# Editing a nanobody against a TtsA-like glycoside hydrolase

The target was a bacterial TtsA-like protein containing a glycoside hydrolase family 108 domain.

Target sequence: MADFSQFLPIVLRNEGGWVDNPHDPGGATNKGITFYTFKKYAHLLNMAPTLANLKKMTDEQAGRIYKVEYWDPIFGDEIQYQNLANIFCDFHVNAGYHAIELFVKILNTLGNNYHPSRLTRRIMSSLNDHDSTEVYMEYKSGRISYYRELAQEHPVLRVFLKGWIARVNSFPDVVVPGRTTPACETGN

Starting nanobody, numbered sequentially: QLQLQESGPGLVKPSETLSLTCTVSGGSINSRDYAWGWIRQPPGKGLEWIGHIYHDGDTNYNPSLENRVTISVDTSKNQFSLKLSSVTAADTAVYYCARLLKFNIRRLVIDVRGQGTLVTVSS

Structure prediction before any mutation:
Amino acid sequence: MADFSQFLPIVLRNEGGWVDNPHDPGGATNKGITFYTFKKYAHLLNMAPTLANLKKMTDEQAGRIYKVEYWDPIFGDEIQYQNLANIFCDFHVNAGYHAIELFVKILNTLGNNYHPSRLTRRIMSSLNDHDSTEVYMEYKSGRISYYRELAQEHPVLRVFLKGWIARVNSFPDVVVPGRTTPACETGN
Amino acid sequence: QLQLQESGPGLVKPSETLSLTCTVSGGSINSRDYAWGWIRQPPGKGLEWIGHIYHDGDTNYNPSLENRVTISVDTSKNQFSLKLSSVTAADTAVYYCARLLKFNIRRLVIDVRGQGTLVTVSS
């Protein structure tokens, strides 16, 4: 089963520290957590919902927010393959419900007929009927396609595309059993 | 094509409430992908973020203005609005409504902006 403690360093490494640019519509942010999101969860941390406390937030405290807001809603503890849990949760942090839609679409191409915007424990249980390495590699490919389409649809976002692709490529490529890849075709 | 149009009075007296409406056409305001925001540009100054509202009614305001700002959404009219109370001459600016693309937990970017409307605060 996937371990949240293996995911948390990945998201913290990729998310910056304290930022408070008054021209930024996202507002003040620490460790990738906005003040808006922090206020929703400050009680979980036994902290007052203040900018000063957002700035003081530790990696462990940020981790508790990431777990409740992003990992638990995708049933991360119930995913067997760590790489799949990591890439799925990382996309959930980045793109919200689009991470869920991509996951369900992949399951549907593998023989299911789920509603694309819903994730349930029953749907997650069906993941065990599929090859986790195949689902992972399809998920990685689907994230790349999502960002390319997003940048094509919204030219203002093109400046982020290189960074988005680099982030996806930081998740390892794996061999899918019984599947031929271009590298395998060239004798590697 | 999605379009945004600001409407409201161009002149507001000091201490009164500035009230603007943004009408959205060519797309739905009720989308989880977007937030809907207000920005302004005072004469000779840079853009200042006022705040934004999500499709579910949750708001996020610039802390320097939050005591005076209300942003609301009316999904039945495909509109969102700004109210800024207790205005002074410092609130004279071109006001823009905008669609903000939500693409990660800390980033919103303007992907569509209205043409802007000048609001002058004067006796």

All structures and binding effects described here were computed, and none was measured.

## Mutant 1: D33L+T59R+F103N

D33L+T59R+F103N reduced predicted binding relative to the reference, meaning the best design so far, here the starting nanobody. In that design, D33 in CDR1 hydrogen-bonded to target Y97 and H98, T59 in CDR2 grazed target Y36, and F103 in CDR3 lay against target L157, F160 and W164. The mutant could not be placed reliably on the target. Leucine cannot make aspartate's side-chain hydrogen bonds, which may have mattered, but the effects of the three edits could not be separated.

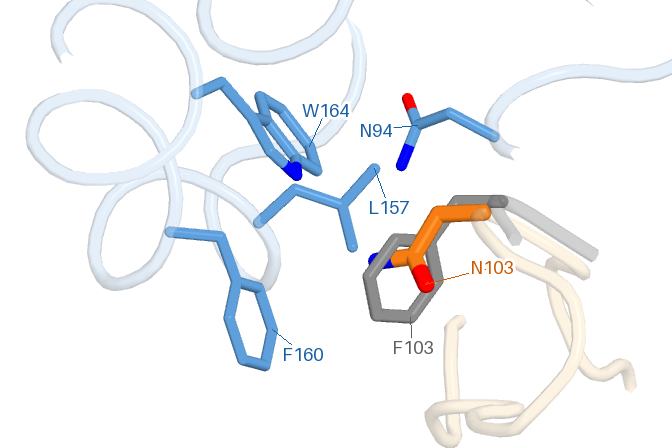
F103N is shown with the old side chain in gray, the new one in orange, and target N94, L157, F160 and W164 in blue. In every panel, a dashed line is a polar contact in that particular model; the discussion ignores those that don't recur across predictions.

## Mutant 2: R32F+Y54L+D111H

With R32F+Y54L+D111H, the modelled interaction got much weaker. In the reference, R32 in CDR1 rested against target Y97, Y54 in CDR2 had no consistent partner, and D111 in CDR3 only brushed target H154 and V156. No dependable binding arrangement emerged for the mutant. Two charged side chains and an aromatic one had been replaced together, so no single edit could be blamed.

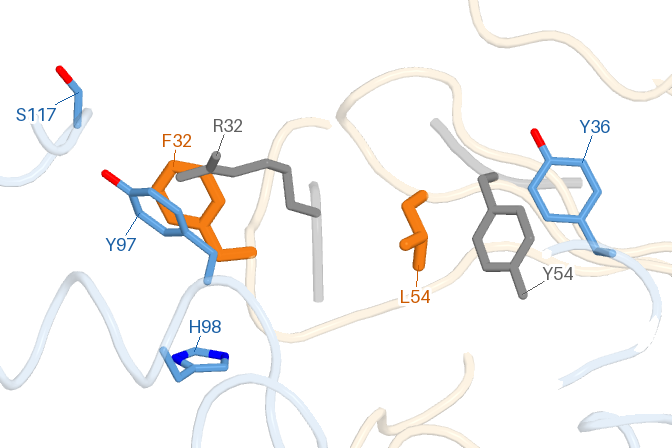
R32F and Y54L appear with target Y36, Y97, H98 and S117.

## Mutant 3: D33W

D33W alone was predicted to bind far more weakly. It replaced the CDR1 carboxylate that hydrogen-bonded to target Y97 and H98 with a bulky indole, and the mutant's position on the target became uncertain. Lost bonds, crowding or both could have been responsible. A need for a small hydrogen-bond acceptor here would also fit the earlier mutant containing D33L.

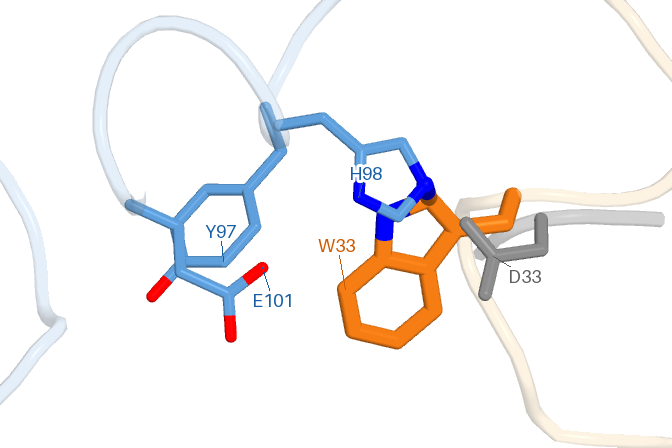
D33W is shown beside target Y97, H98 and E101.

## Mutant 4: R107W

Predicted binding was reduced by R107W in CDR3. The arginine had made only glancing contact with target F160, and the tryptophan made equally faint contact with target D24. Elsewhere, nanobody framework residue P63 gained a contact with target L51. The large ring apparently found little surface to cover, and it offered no positive charge to its acidic neighbour.

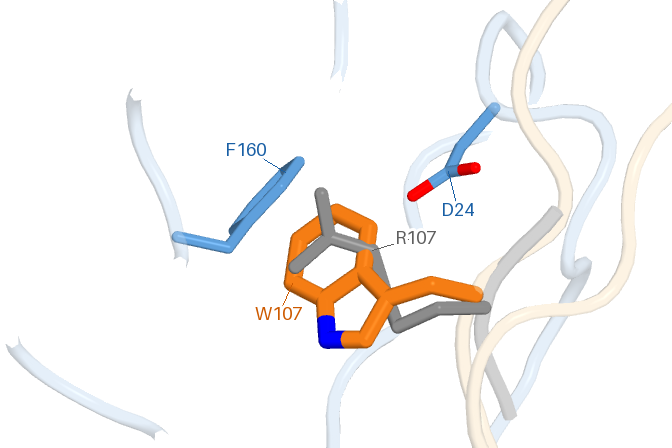
R107W is drawn with target D24 and F160.

## Mutant 5: N60D

N60D left predicted binding essentially unchanged. Both asparagine and aspartate at this CDR2 position leaned against target Y36. The two have nearly the same shape, and the contact seemed to tolerate the added negative charge. The starting nanobody remained the reference.

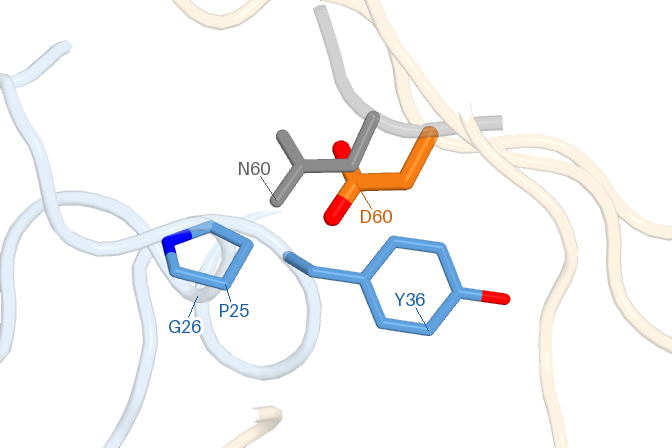
N60D appears with target P25, G26 and Y36.

## Mutant 6: R32G

R32G made the modelled interaction much weaker. Glycine removed the whole side chain that had lain against target Y97, and no reliable complex was obtained. It also allows more backbone freedom, so it may have loosened CDR1 right beside the hydrogen-bonding D33.

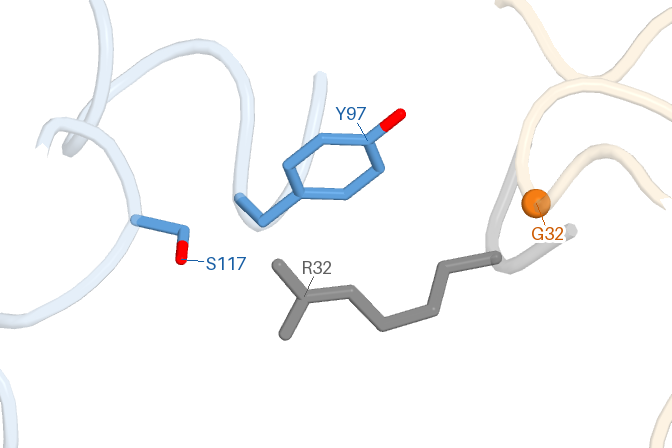
R32G is shown with target Y97 and S117.

## Mutant 7: N60D+L101V+I105A

The N60D+L101V+I105A mutant was predicted to bind more tightly and became the reference. Nanobody D60 kept the contact with target Y36, and V101 in CDR3 kept those with target H154 and L157. Further along CDR3, I105 had rested against target Y70 and V93, whereas A105 formed backbone-to-backbone hydrogen bonds with target V93 and N94. Nanobody W49, L100 and V109 also gained contacts with target G27, P25 and V156, respectively.

Smaller side chains may have let the loop settle close enough for the backbones to pair. N60D had been neutral alone, which pointed toward the CDR3 edits, although neither was tested separately.

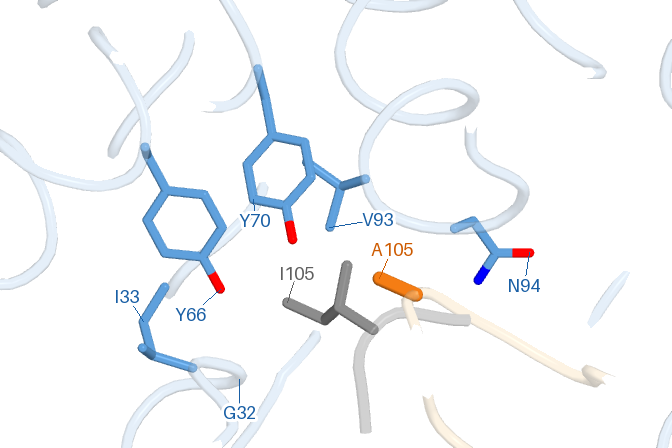
I105A is drawn among target G32, I33, Y66, Y70, V93 and N94.

## Mutant 8: I110W

Adding I110W to the new reference made no appreciable difference to predicted binding. The CDR3 isoleucine had only skimmed target P25 and V156. Tryptophan lay against target P25 and hydrogen-bonded to the backbone of target H23, while nanobody H52 also reached that proline. These added contacts did not explain the neutral outcome, and the edit was not kept.

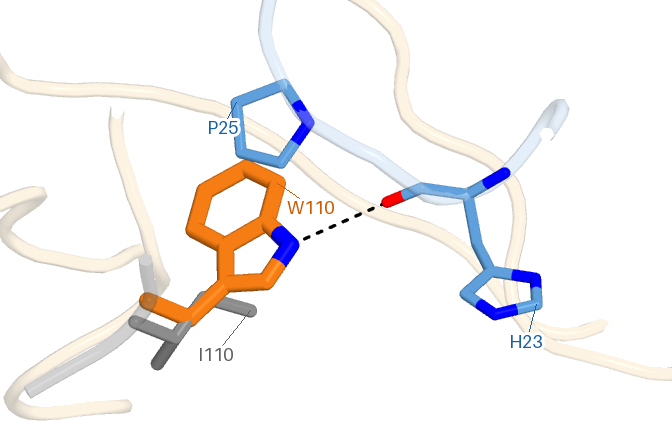
I110W is shown beside target H23 and P25.

## Mutant 9: D111H

D111H sharply reduced predicted binding. In the current reference, this CDR3 aspartate hydrogen-bonded to target H154 and sat against target V156, a closer engagement than it had at the start. With histidine, the nanobody had no trustworthy placement. A compact carboxylate probably suited the target histidine better than a larger, mostly neutral ring did. The edit had also been part of mutant 2, and here it caused a large predicted loss by itself.

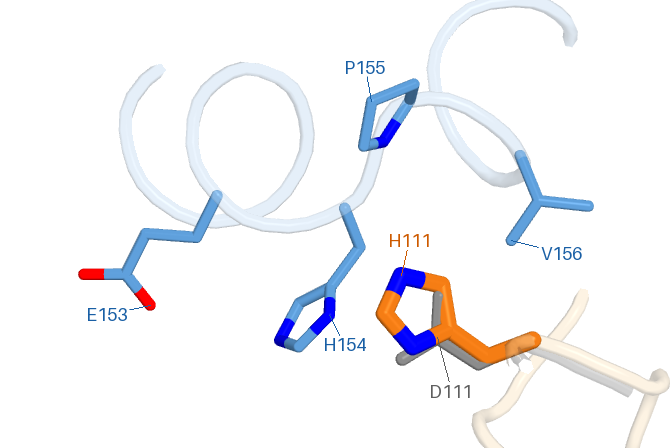
D111H, laid onto the earlier design's pose, appears with target E153, H154, P155 and V156.

## Mutant 10: D58V

The modelled interaction got weaker with D58V in CDR2. Aspartate had hydrogen-bonded to target Y36, while valine offered that residue only nonpolar contact. Nanobody W49, D60 and P63 also lost contacts with target G26, Y36 and F35, respectively. The hydrogen bond may therefore have helped to position both CDR2 and the adjoining framework.

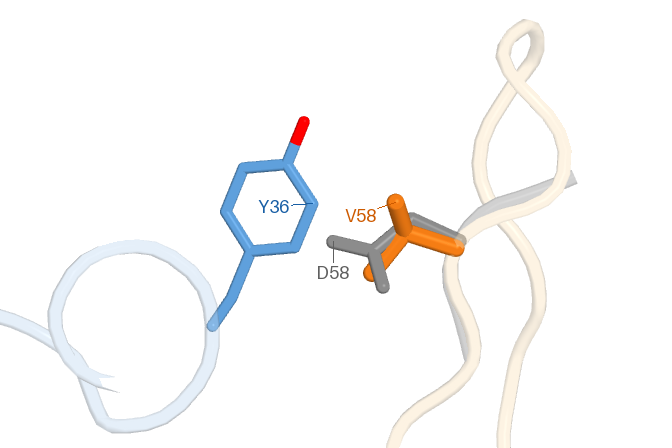
D58V is shown with target Y36, with the old binder laid onto the new pose.

## Mutant 11: R32Y

The R32Y mutant was predicted to bind more weakly. Tyrosine preserved arginine's contact with target Y97, added a hydrogen bond to that residue's backbone and reached target H98. However, the neighbouring nanobody D33 lost its own hydrogen bond to target Y97. The ring seemed to have gained its contacts at the expense of a more useful arrangement of CDR1.

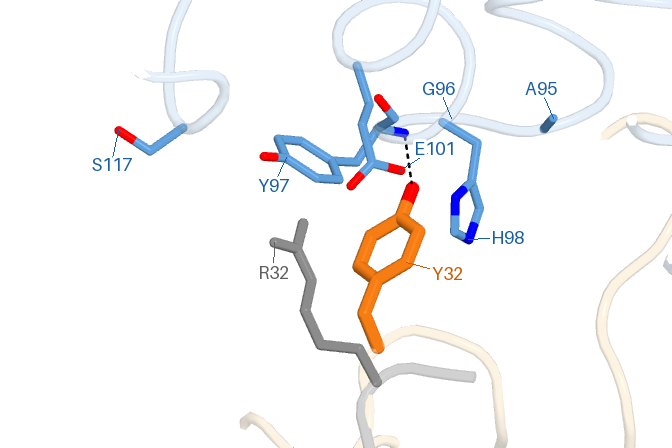
R32Y is drawn with target A95, G96, Y97, H98, E101 and S117.

## Mutant 12: R32F+Y34N+R107N

Predicted binding was greatly reduced by R32F+Y34N+R107N. In the reference, CDR1 residues R32 and Y34 rested against target Y97 and H154, respectively, and R107 in CDR3 by now formed a salt bridge with target D24. The mutant's contacts could not be established. Asparagine supplies neither tyrosine's ring nor arginine's charge, so several interactions were plausibly disturbed, but each edit's share remained unknown.

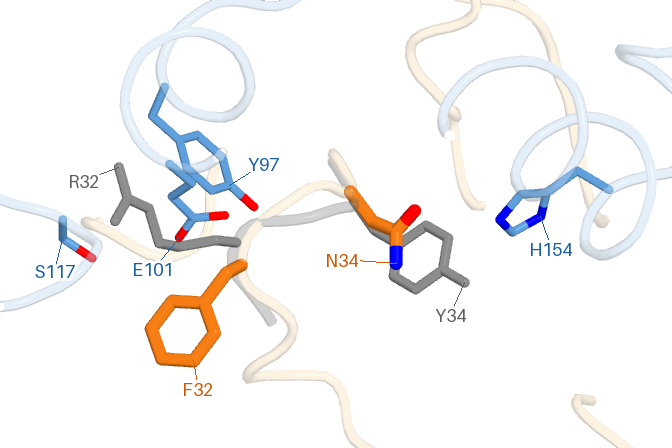
R32F and Y34N, laid onto the earlier design's pose, appear with target Y97, E101, S117 and H154.

## Mutant 13: R106G

R106G improved predicted binding and was carried into the reference. This CDR3 arginine had formed a salt bridge with target E15 in the starting design, but by this stage it simply lay against target Y36. Glycine made only faint contact with target T34. Meanwhile, nanobody N104 went from resting against target N94 to hydrogen-bonding with target N94 and W164, and nanobody D58 gained close contact with target Y36. Removing a long side chain, or freeing the backbone, may have let these other residues fit better.

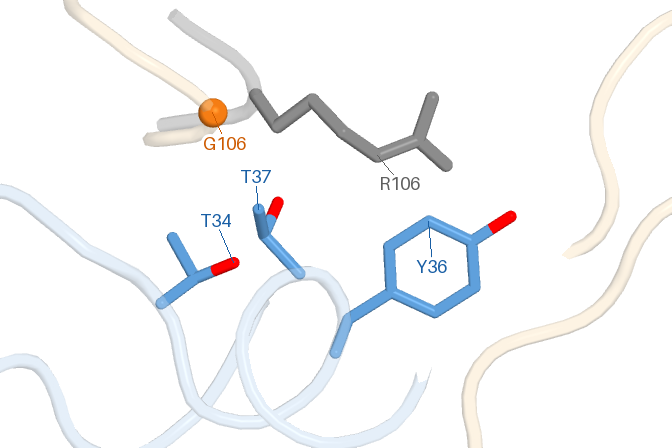
R106G is shown with target T34, Y36 and T37.

## Mutant 14: R32N

With R32N, the nanobody was predicted to bind more weakly than the updated reference. Asparagine still lay against target Y97, so the contacts did not account for the loss. Taken with the glycine, tyrosine and phenylalanine mutants, the result suggested that arginine's length, positive charge or both suited this CDR1 position.

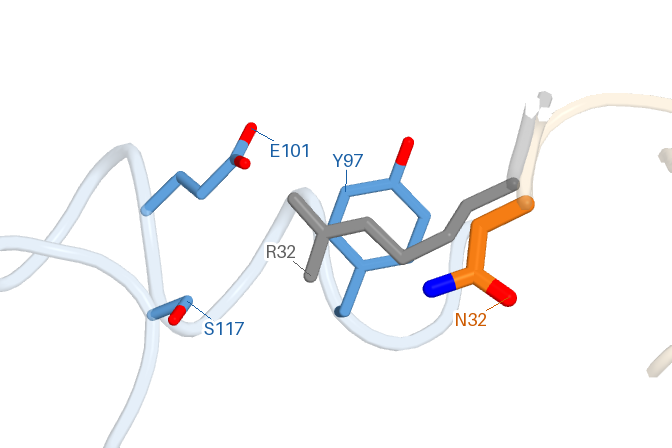
R32N appears beside target Y97, E101 and S117.

## Mutant 15: F103S

The modelled interaction got stronger with F103S, and this mutant became the reference. The CDR3 phenylalanine had covered target L157, F160 and W164, of which serine contacted only F160. Nanobody V101 also lost its contact with target H154. In exchange, nanobody V109 reached target F160, and nanobody R107 regained the salt bridge with target D24.

Although the ring had looked well matched to a hydrophobic patch, its bulk may have held the rest of the loop away. The related F103N had been tried only alongside two other edits, so mutant 1 had not shown that a ring was needed.

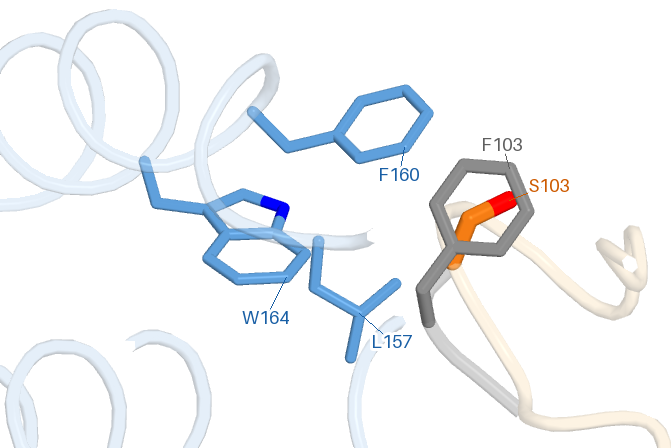
F103S is drawn with target L157, F160 and W164.

## Mutant 16: K102R

K102R was predicted to bind much more weakly and was not retained. The CDR3 lysine had lightly brushed target V93, N94, A95, G96 and L157. Arginine made similarly faint contacts with target T34, V93, N94 and W164, and nanobody D60 gained a salt bridge with target K39. These changes did not explain so large a loss. Since the charge was conserved, the broader guanidinium group may have fitted the loop poorly.

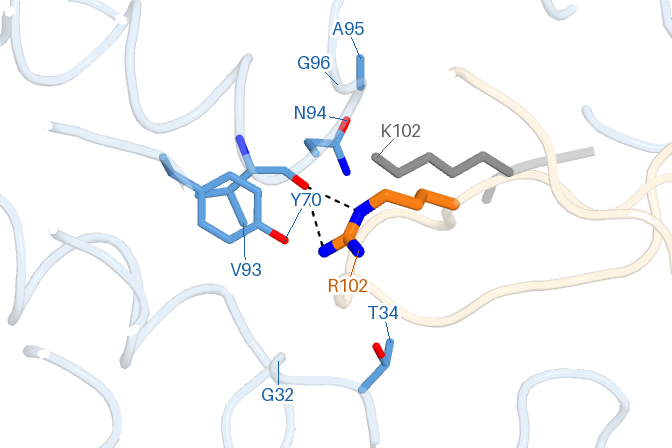
K102R is shown among target T34, V93, N94, A95 and G96.

## The resulting design

The best design overall was mutant 15, carrying N60D+L101V+F103S+I105A+R106G. It was predicted to bind far more tightly than the starting nanobody, and its interface was modelled with confidence.

Final sequence: QLQLQESGPGLVKPSETLSLTCTVSGGSINSRDYAWGWIRQPPGKGLEWIGHIYHDGDTDYNPSLENRVTISVDTSKNQFSLKLSSVTAADTAVYYCARLVKSNAGRLVIDVRGQGTLVTVSS

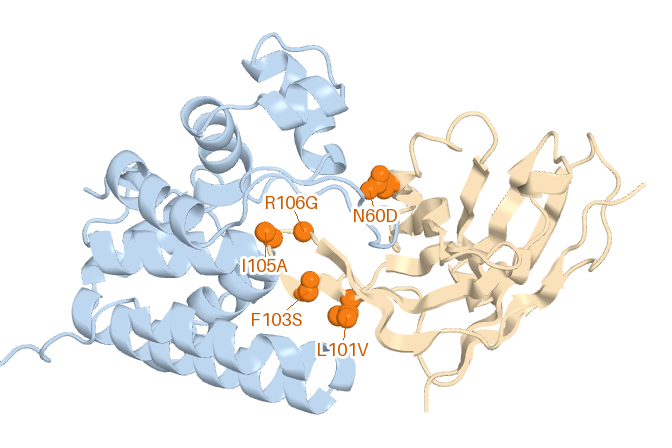
The whole final complex is shown with the target in pale blue, the binder in pale orange and the side chains that differ from the start as orange spheres.

## What this target wants from a binder

The predictions favored short acidic side chains facing the target's tyrosines and histidines: nanobody D33 at target Y97 and H98, D58 at target Y36, and D111 at target H154. They also favored keeping nanobody R32 against target Y97, R107 near target D24, and lysine at nanobody position 102. Position 60 accepted either asparagine or aspartate. Nanobody Y34 engaged target H154, while framework L47 and W49 met the target loop from H23 to G27, although none of these three was edited alone.

In CDR3, the predictions favored less bulk: serine at 103, glycine at 106 and, as part of a combined mutant, valine at 101 and alanine at 105. In that slimmer loop, nanobody N104 hydrogen-bonded to target N94 and W164, and nanobody V109 lay against target V156 and F160.

The edits to avoid, according to the predictions, were those that replaced the hydrogen-bonding aspartates, substituted R32 or enlarged K102 to arginine. Adding aromatic bulk never improved predicted binding, even where it created new contacts.